The target is a RelE/ParE family toxin from a type II toxin-antitoxin system in Pirellulaceae. Its sequence is: MNYRFHPEAESELHEAYDYYEAKREGLGGRFGEAFREALARVLQRPLAWGLLEAPYRLCRLKRFPYGILYEPREEEVIIVAVMHLHRGPGYWKDRVGPQ

The site spans helix, strand and loop residues and is rich in basic side chains. Facing it is a 90-residue minibinder, which starts as: NSFYVDEEEEEEEGLSPEDKKAVKTFRKHRKALKKRFGDDVVALLTAEEEGGETEYWLTAEYKDKVAIIEFSNPDELDAIFKRVVKEFDQ

Backbone model:
């Protein structure tokens, strides 16, 4: 399954990486591993993870309080947010159209 | 395989007695953290199997403070959370 990032989601990934690396050397790398593992789960089974708000789904990272918010499409997955779980609900909606 | 426990509660089905103990102890301390520091506290327990052994990860966040602690024995959780409380009080 192919995927692409919304630009703001890609920024969130880099910001989270940098945040954890600033807390402890190497912790950003562990965040990156957890992200890649979660992304692999999304791409392997795009419809397996819980609906947050149709058609958008959330797959949580292990070890970090983050999730991949995504839209499964016919030929690709769109990564809409790399979302901290305590962030306000719906902040990502400006990134998406009425699809 | 692995499991995690967060705000939305995982089911305990299929967990070993050791993992159930870890989850129960974690939930107790998460509740205490939230009572002491408020709902801004984030706490997550992860377990991962590696080469026939289980390794646990506690992640706790409050404001700018992050505690991420790897451990092998659920009996360590009481001491680990005492350290987290001290860190968050600073």
């Amino acid at each position: 399954m192919n995927y692409r990032f919304h630009p703001e989601a890609e920024s969130e990934l880099h910001e989270a990486y940098d945040y954890y690396e600033a807390k402890r050397e190497g912790l950003g790398g562990r965040f990156g591993e957890a992200f890649r593992e979660a992304l692999a789960r999304v791409l392997q089974r795009p419809l397996a993870w819980g609906l947050l708000e149709a058609p958008y789904r959330l797959c949580r990272l292990k070890r970090f309080p983050y999730g991949i918010l995504y839209e499964p499409r016919e030929e690709e997955v769109i990564i809409v947010a790399v979302m901290h779980l305590h962030r306000g609900p719906g902040y990502w909606k400006d990134r998406v159209g009425p699809q | 395989n692995s499991f995690y426990v967060d705000e939305e509660e995982e089911e305990e089905e299929g967990l070993s007695p050791e993992d159930k103990k870890a989850v129960k102890t974690f939930r107790k301390h998460r509740k205490a953290l939230k009572k002491r520091f408020g709902d801004d506290v984030v706490a997550l327990l992860t377990a991962e199997e590696e080469g026939g052994e289980t390794e646990y990860w506690l992640t706790a966040e409050y404001k700018d403070k992050v505690a991420i602690i790897e451990f092998s024995n659920p009996d360590e959780l009481d001491a680990i959370f005492k350290r987290v409380v001290k860190e968050f009080d600073q």

The binder meets the site mainly with its strands. Its Val42, Leu44 and Ile68 cover a nonpolar patch formed by the target's Leu27, Phe64 and Pro65, while its acidic residues pair with the target's Arg30, Arg60 and Arg63. Every structure and binding outcome described here is computed, not measured. Each step changes the best design so far, called the reference, and only changes that improve on it are carried forward.

The first step makes two changes to the binder, Lys63Arg and Ile68Glu. Lys63, in a loop, grazes the target's Tyr19. Ile68, on the fifth strand, rests against the target's Leu27 and Phe64 and makes a backbone hydrogen bond to its Arg24. Predicted affinity is lower. The new arginine finds no lasting partner, and Glu68 gains a salt bridge to Arg24 but loses Phe64. The binder's Ser2 also loses a hydrogen bond to the target's Lys62. A charge probably suits the nonpolar patch poorly, though neither change is tested alone.

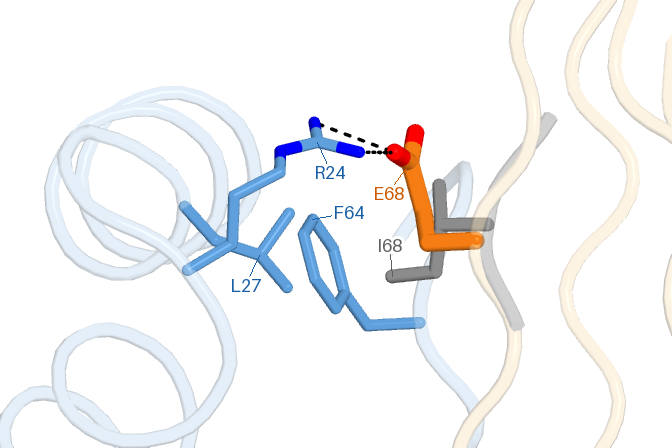
Ile68Glu with target Arg24, Leu27 and Phe64, showing the old side chain in gray, the new one in orange and target residues in blue. In every panel, a dashed line is a polar contact in that particular model; some don't hold up in repeat predictions, and the text doesn't count them.

Next come Glu7Asp and Glu9Tyr. The loop residue Glu7 only brushes the target's His86, and Glu9, on the second strand, has no stable contact. This design is predicted to bind better and becomes the reference. Asp7 hydrogen-bonds to His86, and Tyr9 lies against the target's Arg60, whose flat guanidinium group suits an aromatic ring. Either gain might outweigh the accompanying losses, binder Thr46's packing with target Arg63 and binder Ile68's bond to target Arg24.

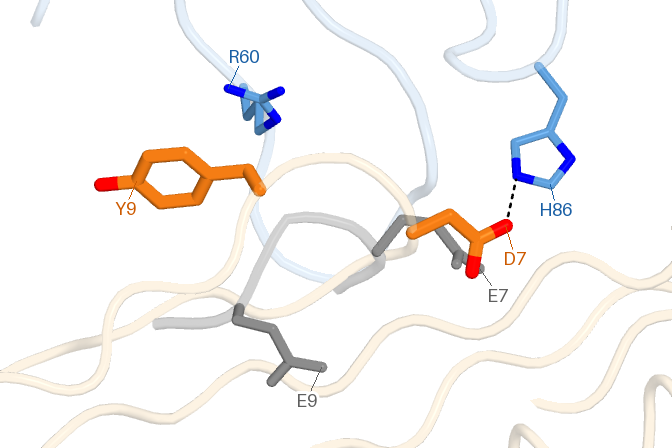
Glu7Asp and Glu9Tyr with target Arg60 and His86.

Glu12Thr alters a loop residue that makes no regular contact with the target. Predicted affinity is higher, so the change stays. Thr12 makes no such contact either, although the binder's Glu48 now touches the target's Lys62. The contacts offer no direct explanation.

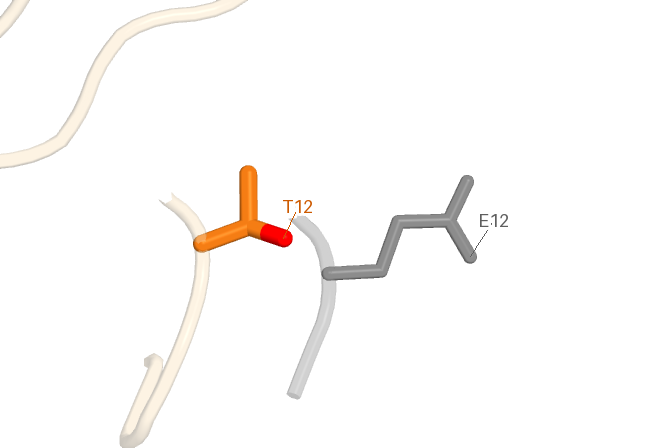
Glu12Thr, with no target residue near enough to draw.

On the first strand, Tyr4Ile replaces a ring that leans on the target's Arg60. The variant is predicted to bind worse. Isoleucine only skims the target's Arg60 and Leu61, suggesting that a short, branched side chain cannot supply the ring's reach and flat surface.

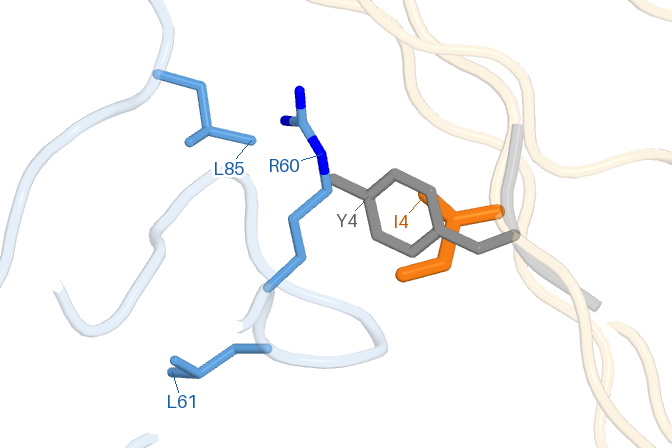
Tyr4Ile with target Arg60, Leu61 and Leu85.

The following step pairs Tyr4Phe with Leu44Arg. Tyr4 touches the target's Arg60, while Leu44, on the third strand, sits against its Arg63 and Phe64. Predicted affinity is far lower, and the binder can no longer be placed reliably, so there are no new contacts to read. A positive charge beside the target's Arg63 is a likelier cause than a missing hydroxyl, but the two are not separated.

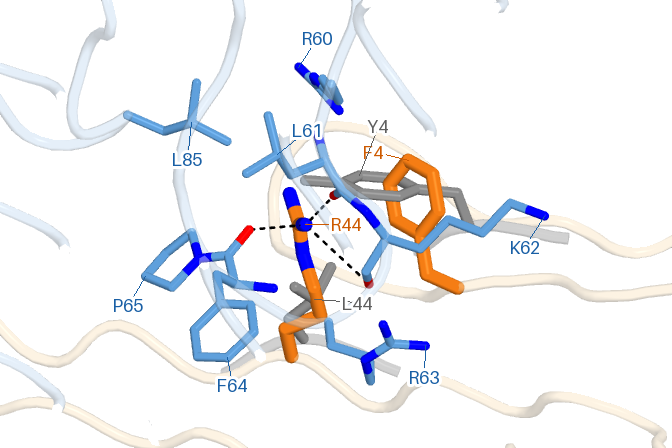
Leu44Arg and Tyr4Phe with target residues including Arg60, Arg63, Phe64 and Pro65.

Tyr9Glu removes the other ring on the target's Arg60, while Ile68Tyr enlarges the residue touching its Leu27 and Phe64. Predicted affinity is about the same, and the reference stands. Glu9 has no lasting contact, whereas Tyr68 keeps the old partners, adds the target's Arg30 and Arg63, and restores the backbone bond to its Arg24. A loss at one position may cancel a gain at the other.

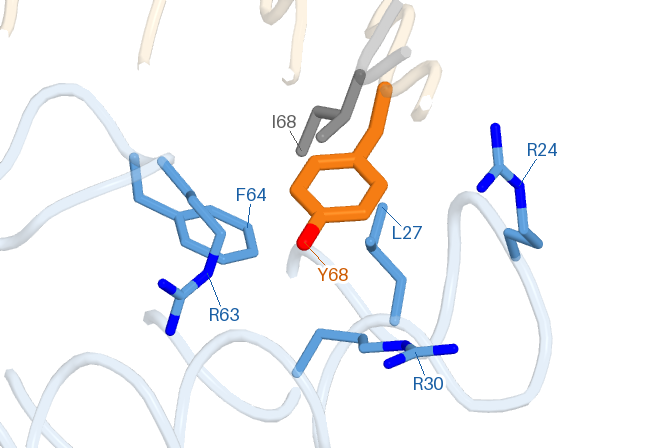
Ile68Tyr with target Arg24, Leu27, Arg30, Arg63 and Phe64.

Ile68Phe and Ile69Thr change neighbors on the fifth strand, the first resting on the target's Leu27 and Phe64, the second lacking a target partner. The pair is predicted to bind better, and both are kept. Phe68 holds those contacts, reaches the target's Arg63 and regains the backbone bond to its Arg24, while Thr69 remains unengaged. Elsewhere, binder Leu44 gains target Pro65 and binder Glu70 pairs with target Arg30, though binder Asp6 loses its salt bridge to target Arg60. The ring plausibly covers the patch more fully, but Thr69 may contribute too.

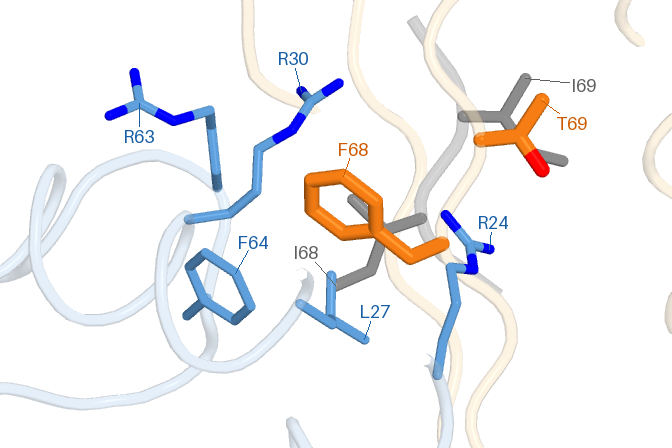
Ile68Phe and Ile69Thr with target Arg24, Leu27, Arg30, Arg63 and Phe64.

Val42Ile is then combined with Glu61Gly. Val42, on the third strand, touches the target's Pro65 and His86. Glu61, on the fourth, also touches Pro65 and hydrogen-bonds to the target's Tyr20 and His84. The result is predicted to bind far worse, with no dependable arrangement of the complex. Glycine cannot make those side-chain bonds and tends to destabilize strands, while isoleucine could crowd its neighbors. Either or both may be responsible.

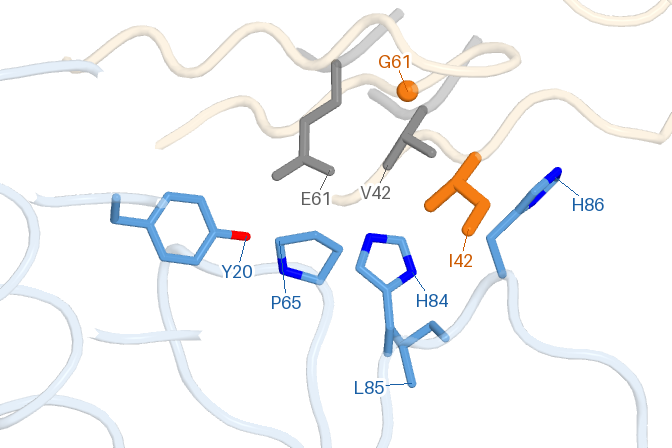
Val42Ile and Glu61Gly with target Tyr20, Pro65, His84, Leu85 and His86.

Asp7Ser and Glu48Leu remove two negative charges. Asp7 by now only grazes the target's His86. Glu48, on the third strand, forms a salt bridge with the target's Arg63 but lies near its like-charged Glu37. Predicted affinity is much lower. Ser7 has no stable contact, Leu48 touches only the target's Lys62, and the binder's Tyr9 leaves the target's Arg60, although some other contacts return. Losing the bridge may cost more than relieving the repulsion saves, with the serine's share unknown.

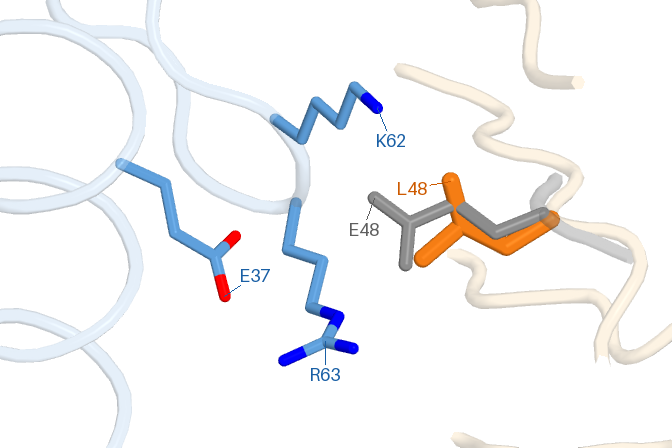
Glu48Leu with target Glu37, Lys62 and Arg63.

Trp57Thr shrinks a fourth-strand residue that lies against the target's Arg63. Predicted affinity is higher, and this design takes over as the reference. Thr57 still touches Arg63, the binder's Asp6 and Asp7 engage the target's His86, and binder Glu48 recovers a lapsed contact with target Lys62. Threonine favors strands, and removing the bulky indole may let the surfaces settle together.

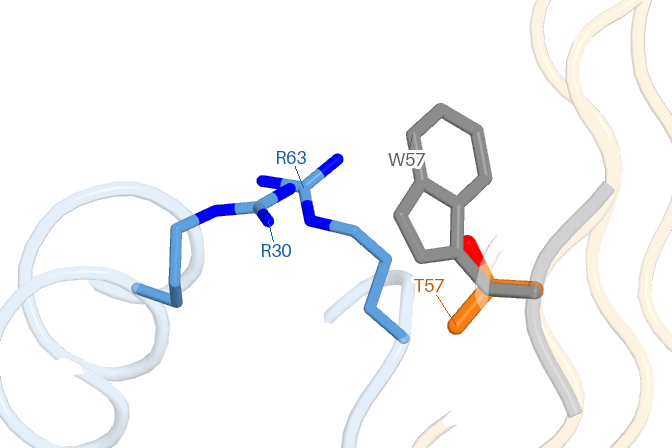
Trp57Thr with target Arg30 and Arg63.

Gly51Asn adds a side chain at a loop position with no target partner. Predicted binding is essentially unchanged. The asparagine also finds nothing to hold, which probably explains its lack of effect.

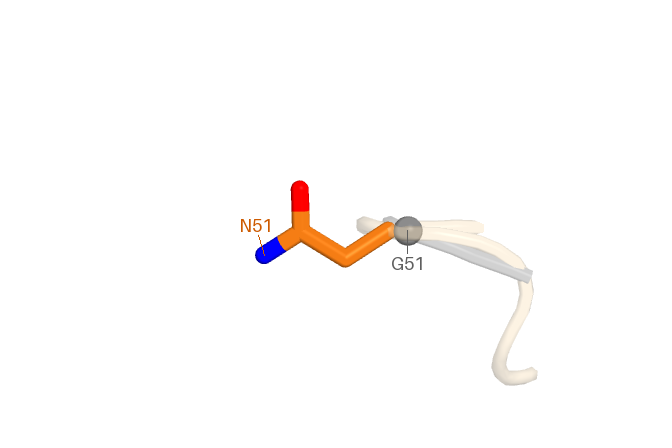
Gly51Asn, with no target residue close enough to show.

Back on the fifth strand, Ala67Leu accompanies Phe68Ile. Ala67 has no regular contact, while Phe68 now touches the target's Leu27, Arg30, Arg63 and Phe64 and bonds through its backbone to target Arg24. This variant is predicted to bind worse. Leu67 gains nothing, and Ile68 retains only Leu27 and Phe64. That again points to the value of a ring at position 68, although a cost from Leu67 cannot be excluded.

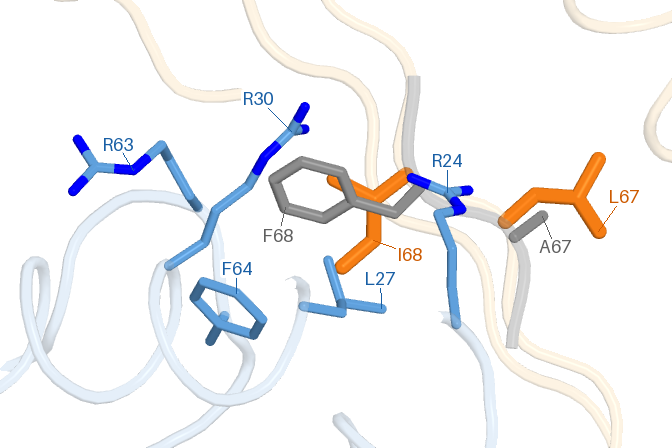
Phe68Ile and Ala67Leu with target Arg24, Leu27, Arg30, Arg63 and Phe64.

Ser2Asn changes a loop residue that lightly touches the target's Lys62. Predicted affinity holds about level. Asparagine makes the same glancing contact, so the exchange seems to offer the target nothing new.

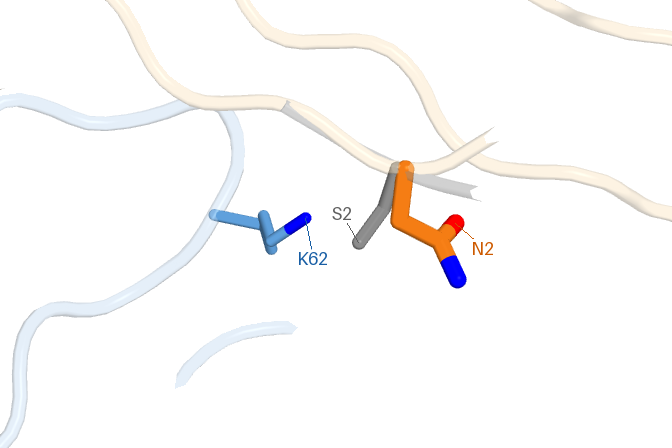
Ser2Asn with target Lys62.

In the binder's second helix, Val85Ile enlarges a residue outside the interface. The design is predicted to bind about as well as the reference. Ile85 also stays clear of the target, and its extra carbon appears to be tolerated.

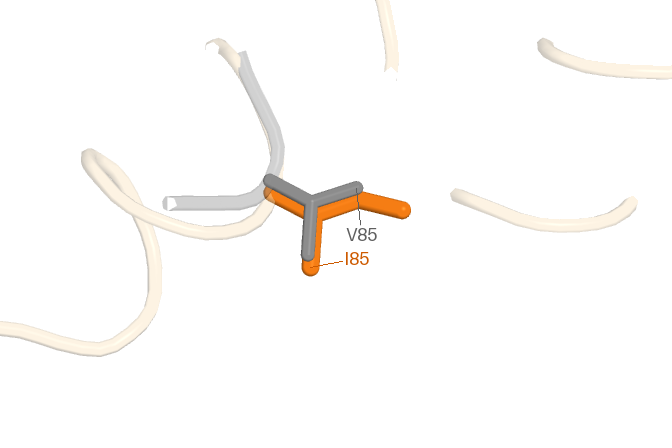
Val85Ile, with no target residue within drawing distance.

Lys65Ile replaces a fifth-strand residue that brushes the target's Tyr19. There is little difference in predicted affinity. Isoleucine makes no steady contact, suggesting that the lysine's light touch contributes little.

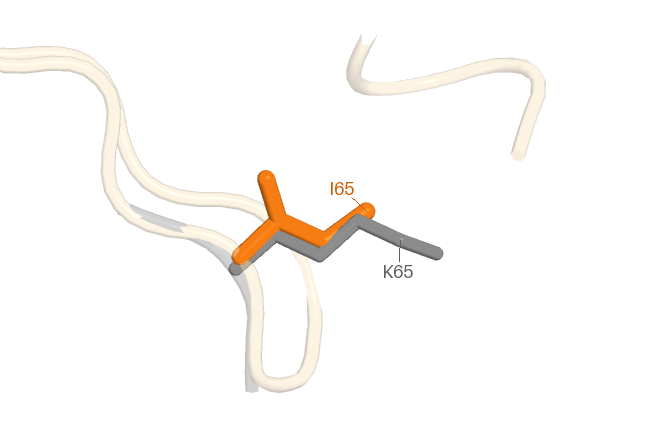
Lys65Ile, with no target residue near enough to appear.

Ser2Asn returns alongside Ser72Thr. Both serines are in loops, the first skimming the target's Lys62 and the second without a target partner. Predicted affinity is similar to that of the reference. Asn2 still only skims Lys62 and Thr72 adds no contact, consistent with both positions being peripheral.

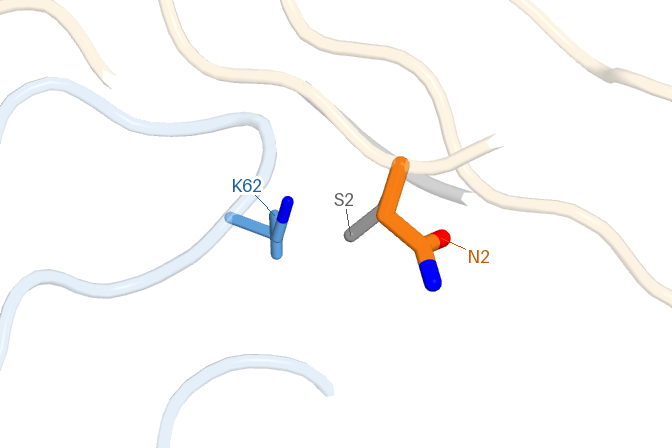
Ser2Asn beside target Lys62.

Thr57Tyr puts a ring where threonine meets the target's Arg63. Predicted binding is about the same, so threonine stays. Tyrosine touches the same arginine. Since this large residue is tolerated, the earlier gain probably reflects something particular to tryptophan's size or shape rather than a need for a small side chain.

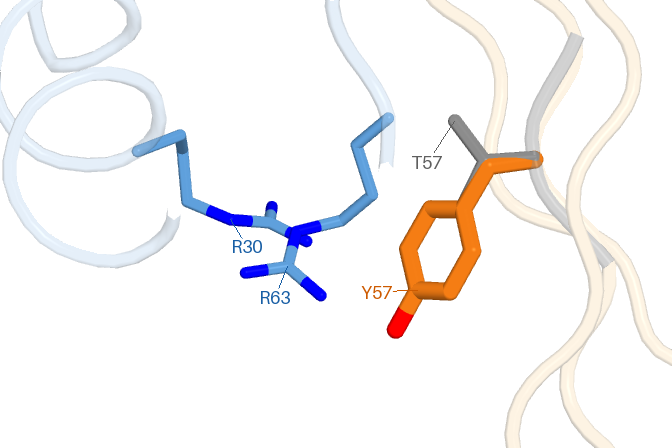
Thr57Tyr with target Arg30 and Arg63.

The best design overall carries Glu7Asp, Glu9Tyr, Glu12Thr, Trp57Thr, Ile68Phe and Ile69Thr. It is predicted to bind far better than the start, with a confidently modelled interface. Its sequence is: NSFYVDDEYEETEGLSPEDKKAVKTFRKHRKALKKRFGDDVVALLTAEEEGGETEYTLTAEYKDKVAFTEFSNPDELDAIFKRVVKEFDQ

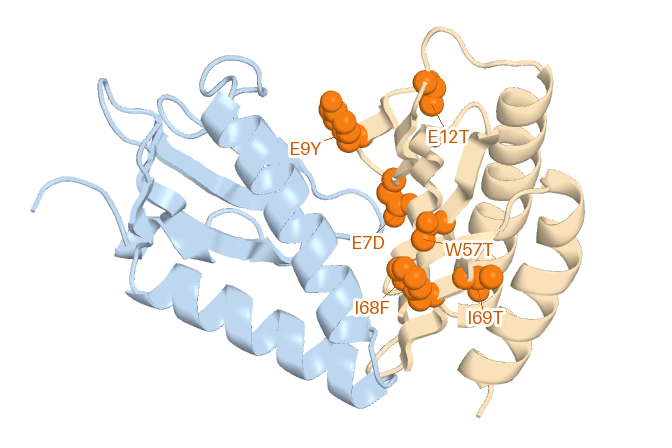
The whole final complex, with the target in pale blue, the binder in pale orange and side chains that differ from the start as orange spheres.

Against this target, the predictions favor a sheet with a nonpolar center. The binder's Val42, Leu44 and an aromatic residue at 68 cover the target's Leu27, Phe64 and Pro65, while binder Val66 meets target Tyr19, Tyr20 and Lys23. Tyrosine at binder position 4, and probably at 9, suits the target's Arg60. At position 57, threonine or tyrosine is preferred to tryptophan beside the target's Arg63.

Around that center, the favored design keeps polar partners: binder Glu48 for target Arg63, Glu70 for Arg30, Glu61 for Tyr20 and His84, Asp6 and Asp7 for His86, and Thr46 and Thr59 for the Arg63 backbone. The predictions argue against isoleucine at binder position 4. Less certainly, because these changes come in pairs, they also argue against placing a charge at 44 or 68 and against removing the glutamate at 48 or 61.